Scientist: The target is a bacterial hydrogenase expression/formation protein, possibly just one domain of it, and the binder is an antibody Fv.

Target sequence: MFPELVQQLITTHHYPLLGESDVSEFINKHPYSVLFFCNDAKLFPETLDVAVILPELMSAFNGRIVPAIISRDDDMKVQRNYGFTTWPSLVFFKEGGYLGTISKVRDWDEYLDEIQTLIMSKPTTPPIKIALSQN

Starting binder: VH: EVQLVQSGAEVKKPGSSVKVSCKASGYTFTSDFIHWVRQAPGQGLEWIGEINFESGITNYNQKFKDRATLTVDKSTSTAYMELSSLRSEDTAVYYCARNDPYITFYPVLDIWGQGTLVTVSS VL: DIQMTQSPSSVSASVGDRVTITCKASQGIGIYRAWYQQKPGKSPKLLIYAGDNLASGVPSRFSDSGSGTDFTLTISSLQPEDFATYFCQQTLFSPPTFGGGTKVEIK

Where do they meet?

Colleague: At the target's loops around P31, N62 to I65 and E95, the strand residue Y32, and helical residues including F61, Q116, I119 and M120. Binder residues carry H: or L: for the heavy or light chain, and target residues have no prefix. Numbering is sequential along each chain, not an antibody scheme. All structures and outcomes here are predictions, so experiments might show something different.

Scientist: Suppose we introduce H:I57Y + H:T104S. What happens to binding?

Colleague: It likely improves. In CDR-H2, H:I57 has no stable contact, whereas the larger tyrosine rests against N62 and G63. Position H:104 makes no lasting contact either way. The ring covering that loop is a plausible cause, though the edits are not separated. Both enter the baseline, the best design so far.

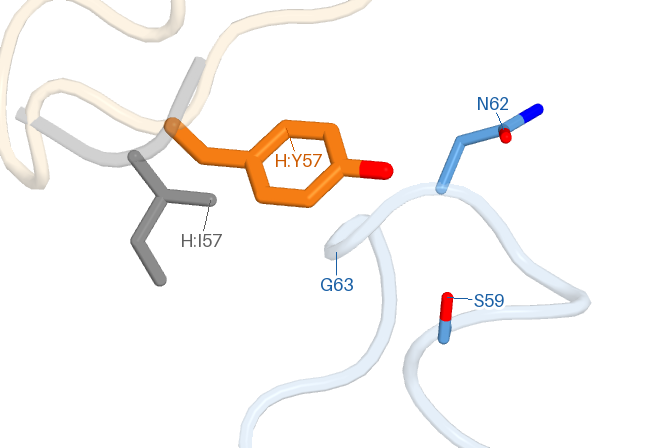
H:I57Y beside S59, N62 and G63, with the old side chain gray, the new one orange and target residues blue. The close-ups each come from a single predicted structure, whose polar contacts are dashed; the text follows the consensus of the predictions, so the two can differ.

Scientist: Where does H:F105L + L:L92H land relative to the baseline?

Colleague: Far below it in the predictions, so the baseline stays. H:F105 in CDR-H3 nestles among Y32, F61, R64, I65, I119 and M120, while L:L92 only grazes Q116. Leucine may underfill that largely hydrophobic pocket, but the variant cannot be placed reliably, so its contacts are unknown.

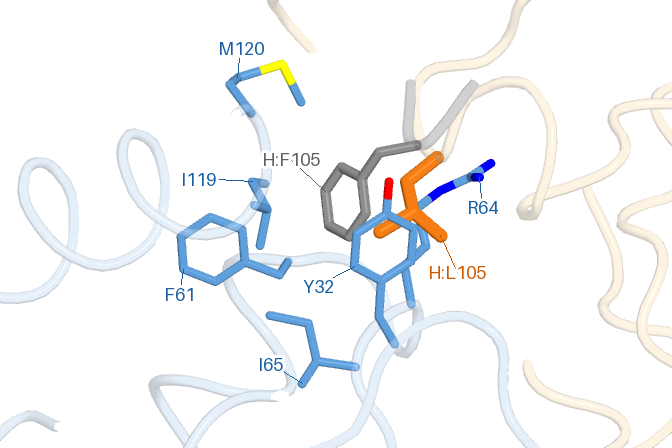
H:F105L overlaid on the baseline pose, with Y32, F61, R64, I65, I119 and M120.

Scientist: If we introduce H:F33Y + H:Y102R, should we expect improvement?

Colleague: No, expect a large decline. In the baseline, H:F33 lies against R64, and H:Y102 against P31 and E95. The edits add a hydroxyl to one ring and replace the other with a flexible, charged chain. With no dependable pose, contacts cannot tell us which matters. Neither is kept.

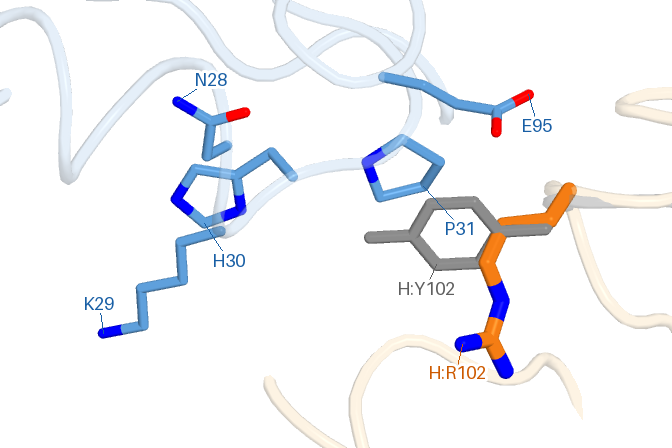
H:Y102R overlaid on the baseline pose, near H30, P31 and E95.

Scientist: Does H:P101L + H:Y102W + L:S94Q leave binding unchanged?

Colleague: No, predicted binding rises sharply. H:L101 keeps proline's contact with P31 and also reaches R64. H:W102 adds K29 and H30 to tyrosine's P31 and E95, and L:Q94 meets N62, where serine had no steady partner. The larger side chains plausibly cover more surface, though none can take sole credit. All three join the baseline.

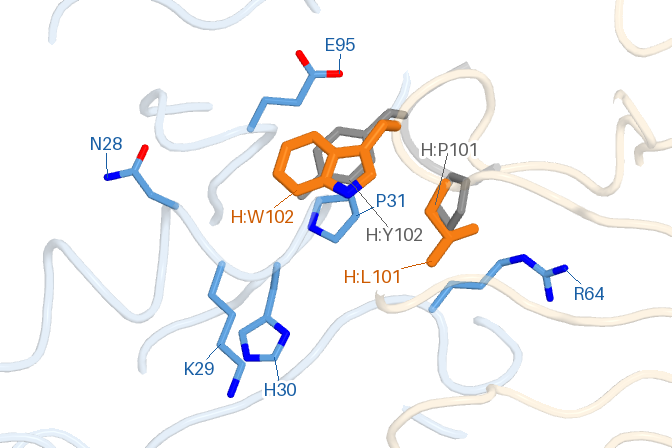
H:Y102W and H:P101L with K29, H30, P31, R64 and E95.

Scientist: Suppose we make H:N59S + H:L101N + L:Q94S. What follows?

Colleague: Binding probably weakens greatly, and the baseline stands. Both serines lose the contact their longer predecessors make with N62. H:N101 still touches P31 but trades packing against R64 for a hydrogen bond to it. That bond apparently cannot offset the combined losses.

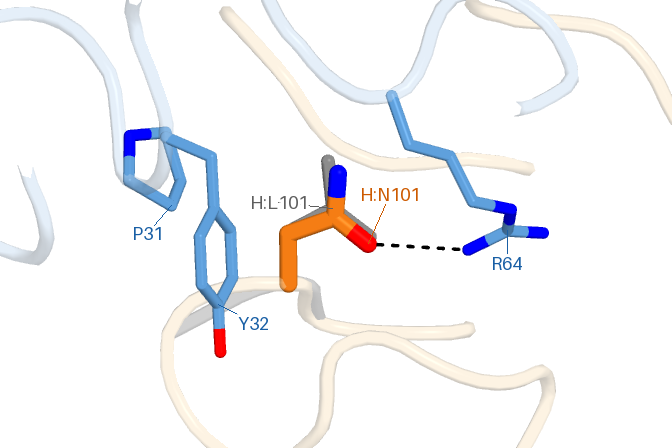
H:L101N with P31, Y32 and R64.

Scientist: Where does H:F33Y + H:W102R land?

Colleague: It is predicted far below the baseline and is set aside. The edits alter the ring beside R64 and remove the one spanning K29, H30, P31 and E95. No trustworthy pose emerges. This pairing fares poorly whether arginine replaces tyrosine or tryptophan, but the blame cannot be divided.

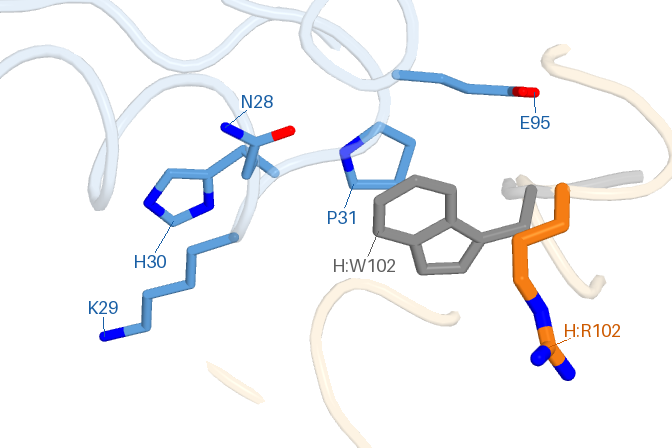
H:W102R overlaid on the baseline pose, near K29, H30, P31 and E95.

Scientist: With H:W102Y + L:Y32L, should we expect a better binder?

Colleague: Yes, improvement is expected, and this becomes the baseline. H:Y102 retains P31 and E95 while giving up K29 and H30. L:L32 touches M120 just as tyrosine does. Leucine suits a greasy methionine, but the contacts don't explain the gain. Tryptophan's wider reach seems dispensable in this combination.

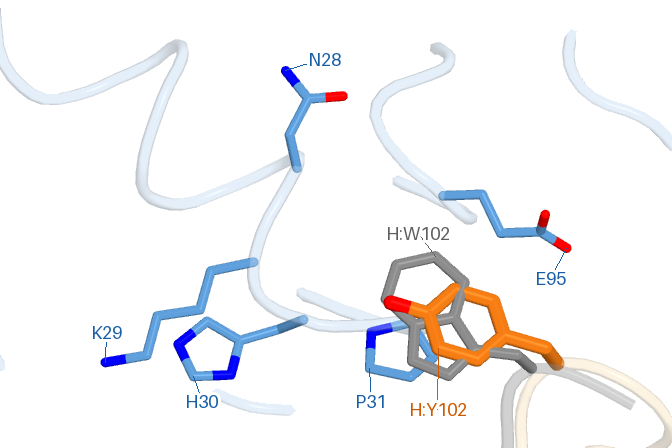
H:W102Y with K29, H30, P31 and E95.

Scientist: Does H:N99V + H:Y102R leave binding as it is?

Colleague: No, modelled binding falls steeply, so neither edit stays. Valine cannot make H:N99's side-chain hydrogen bond to R64. H:R102 keeps P31 and E95 and forms a salt bridge with the latter, while H:L101 gains contact with Y32. Burying charges costs favorable interactions with water, so the bridge may not repay the lost bond and ring.

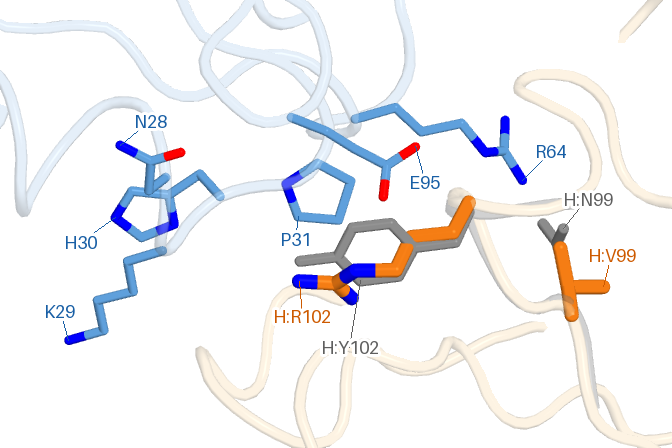
H:Y102R and H:N99V with P31, R64 and E95.

Scientist: Suppose H:Y57N + H:Y106N goes in. How does binding respond?

Colleague: It probably becomes much weaker, leaving the baseline in place. H:N57 loses tyrosine's hold on N62 and G63. H:Y106 lies against M120, whereas H:N106 hydrogen bonds to the backbone of A60, and the binder sits differently. Those rings may together help set its orientation.

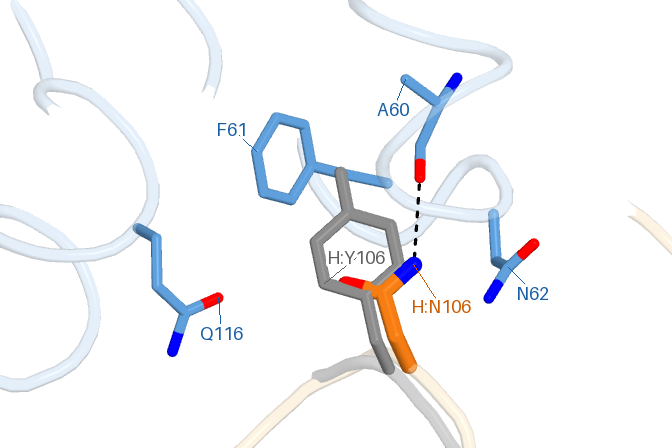
H:Y106N near A60, F61, N62 and Q116, with the baseline binder overlaid on the new pose.

Scientist: How does H:F105P + L:L32F compare with the baseline?

Colleague: It is predicted to fall below it and is dropped. H:P105 keeps the backbone hydrogen bond to R64 and touches Y32, I119 and M120, but loses packing with F61, R64 and I65. L:F32 adds Q116 to M120. Elsewhere, H:L101 gains a backbone hydrogen bond to Y32, and H:Y106 reaches I119. These additions may not make up for a less well filled pocket.

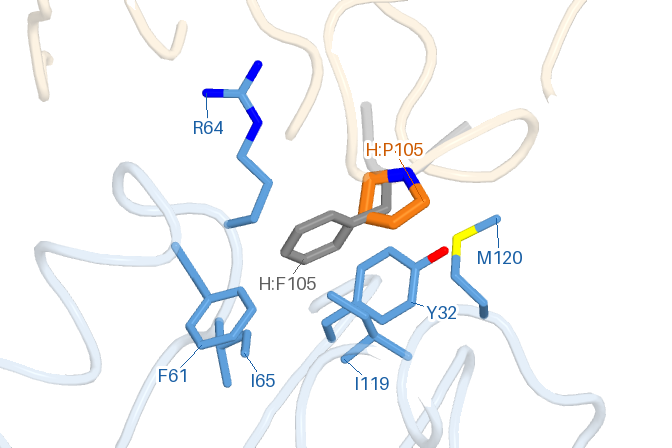
H:F105P with Y32, F61, R64, I65, I119 and M120.

Scientist: If we introduce H:L101P + H:Y106L, should binding improve?

Colleague: No, expect a steep decline, with the baseline unchanged. The edits replace the leucine against P31 and R64 and the tyrosine against M120. Smaller side chains could loosen both patches, but the variant's placement is too uncertain to confirm that.

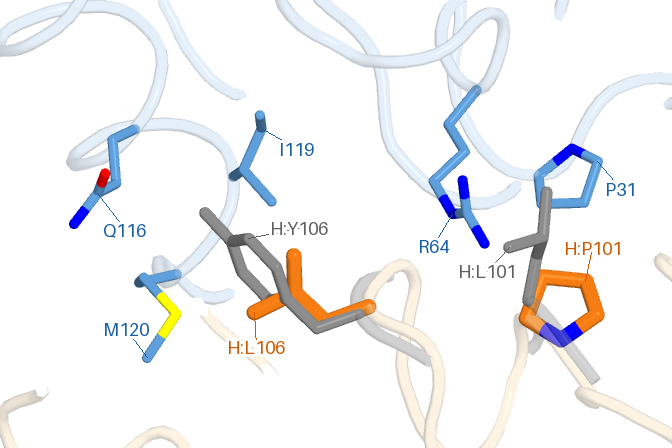
H:L101P and H:Y106L overlaid on the baseline pose, with P31, R64, Q116, I119 and M120.

Scientist: Is binding unchanged by H:Y57R + L:Q94I?

Colleague: No, computed binding goes down, and neither edit carries forward. H:R57 preserves the contacts with N62 and G63 and adds a hydrogen bond to S59. L:Q94 only brushes N62 in this baseline, as does isoleucine. The contacts offer no clear reason for the decline.

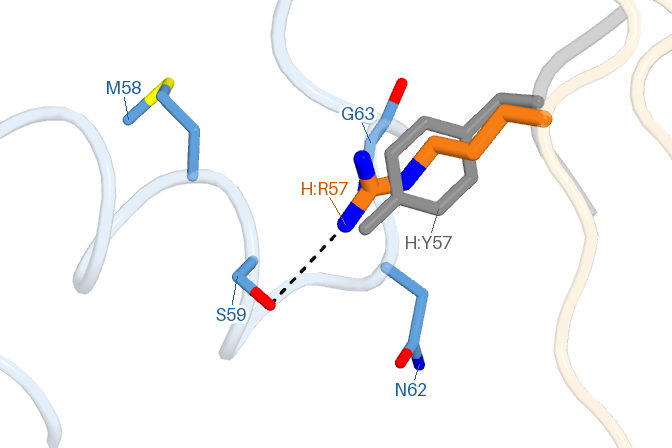
H:Y57R with M58, S59, N62 and G63.

Scientist: Suppose we introduce H:S31E + H:F105L. What happens?

Colleague: Binding likely weakens a great deal, so the baseline holds. H:E31 keeps serine's contact with P31 and adds a hydrogen bond to H30, while H:Y106 picks up I119. H:L105 retains the backbone bond to R64 and most of phenylalanine's neighbors, but misses F61. That fits a pocket preferring a full aromatic ring, although H:105 never changes alone.

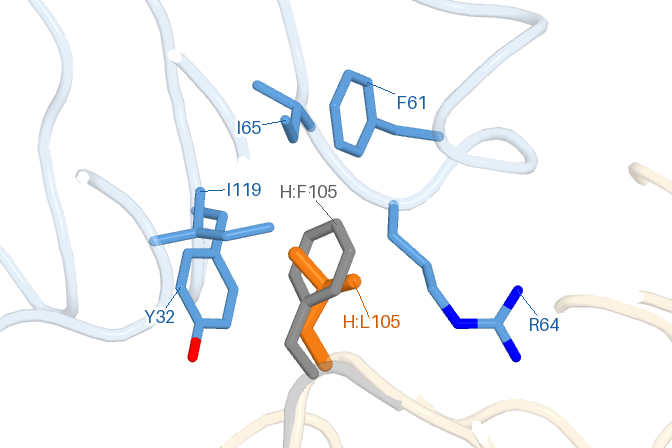
H:F105L with Y32, F61, R64, I65 and I119.

Scientist: Where does H:E50D + H:L101K land?

Colleague: Far below the baseline by prediction, so it is not adopted. The shorter H:D50 keeps the salt bridge with R64. H:K101 touches P31 but no longer R64, and H:Y102 loses P31, although H:F33 gains G63 and H:H35 hydrogen bonds to R64. Lysine's positive charge may be unwelcome near arginine, and the shorter acid may shift the fit.

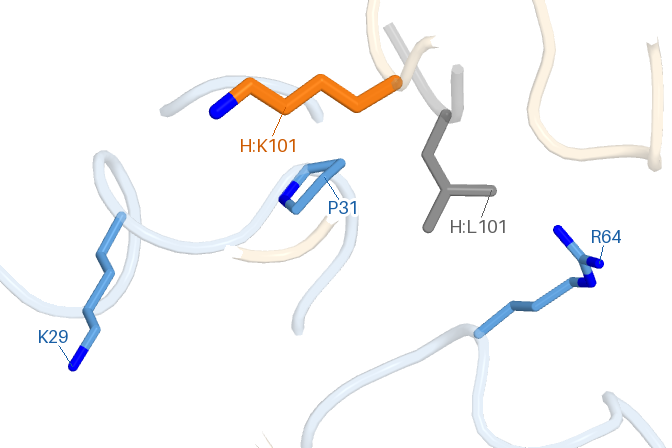
H:L101K with K29, P31 and R64.

Scientist: Should we expect improvement from H:N99Q + H:L101P?

Colleague: No, expect a decline, and the baseline remains. H:Q99 still hydrogen bonds to R64, while H:P101 keeps P31 but loses R64. Leucine's reach across both plausibly helps, though the longer glutamine could also carry a cost.

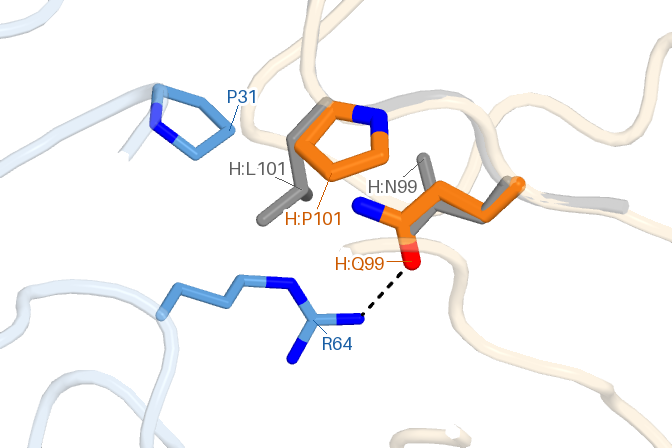
H:L101P and H:N99Q with P31 and R64.

Scientist: Which design ranks best overall?

Colleague: The one carrying H:I57Y + H:P101L + H:T104S + L:Y32L + L:S94Q, with H:102 back at its starting tyrosine. It is predicted to bind far better than the start, and its interface is modelled with confidence.

Its sequence: VH: EVQLVQSGAEVKKPGSSVKVSCKASGYTFTSDFIHWVRQAPGQGLEWIGEINFESGYTNYNQKFKDRATLTVDKSTSTAYMELSSLRSEDTAVYYCARNDLYISFYPVLDIWGQGTLVTVSS VL: DIQMTQSPSSVSASVGDRVTITCKASQGIGILRAWYQQKPGKSPKLLIYAGDNLASGVPSRFSDSGSGTDFTLTISSLQPEDFATYFCQQTLFQPPTFGGGTKVEIK

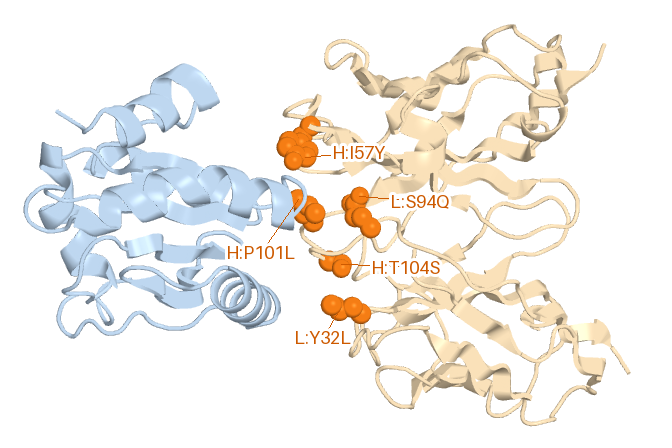
The whole final complex, with the target pale blue, the binder pale orange and side chains that differ from the start as orange spheres.

Scientist: So what does this target want from a binder?

Colleague: Since the edits come in groups, preferences at single positions are inferences. The predictions favor surrounding R64 with glutamate at H:50 for a salt bridge, asparagine at H:99 for a hydrogen bond, and nonpolar H:F33 and H:L101 alongside. They favor phenylalanine at H:105, filling the pocket of Y32, F61, I65 and I119 while its backbone bonds to R64.

Around that core, they favor tyrosine at H:57 over N62 and G63, asparagine at H:59 bonding to the backbone of N62, an aromatic ring at H:102 against P31 and E95, and H:Y106 with L:L32 against M120.

They argue against shrinking H:105 or H:106, placing polar side chains or proline at H:101, and putting arginine at H:57 or H:102. An added hydrogen bond or salt bridge is no assurance of better predicted binding, especially when close packing is given up along with it.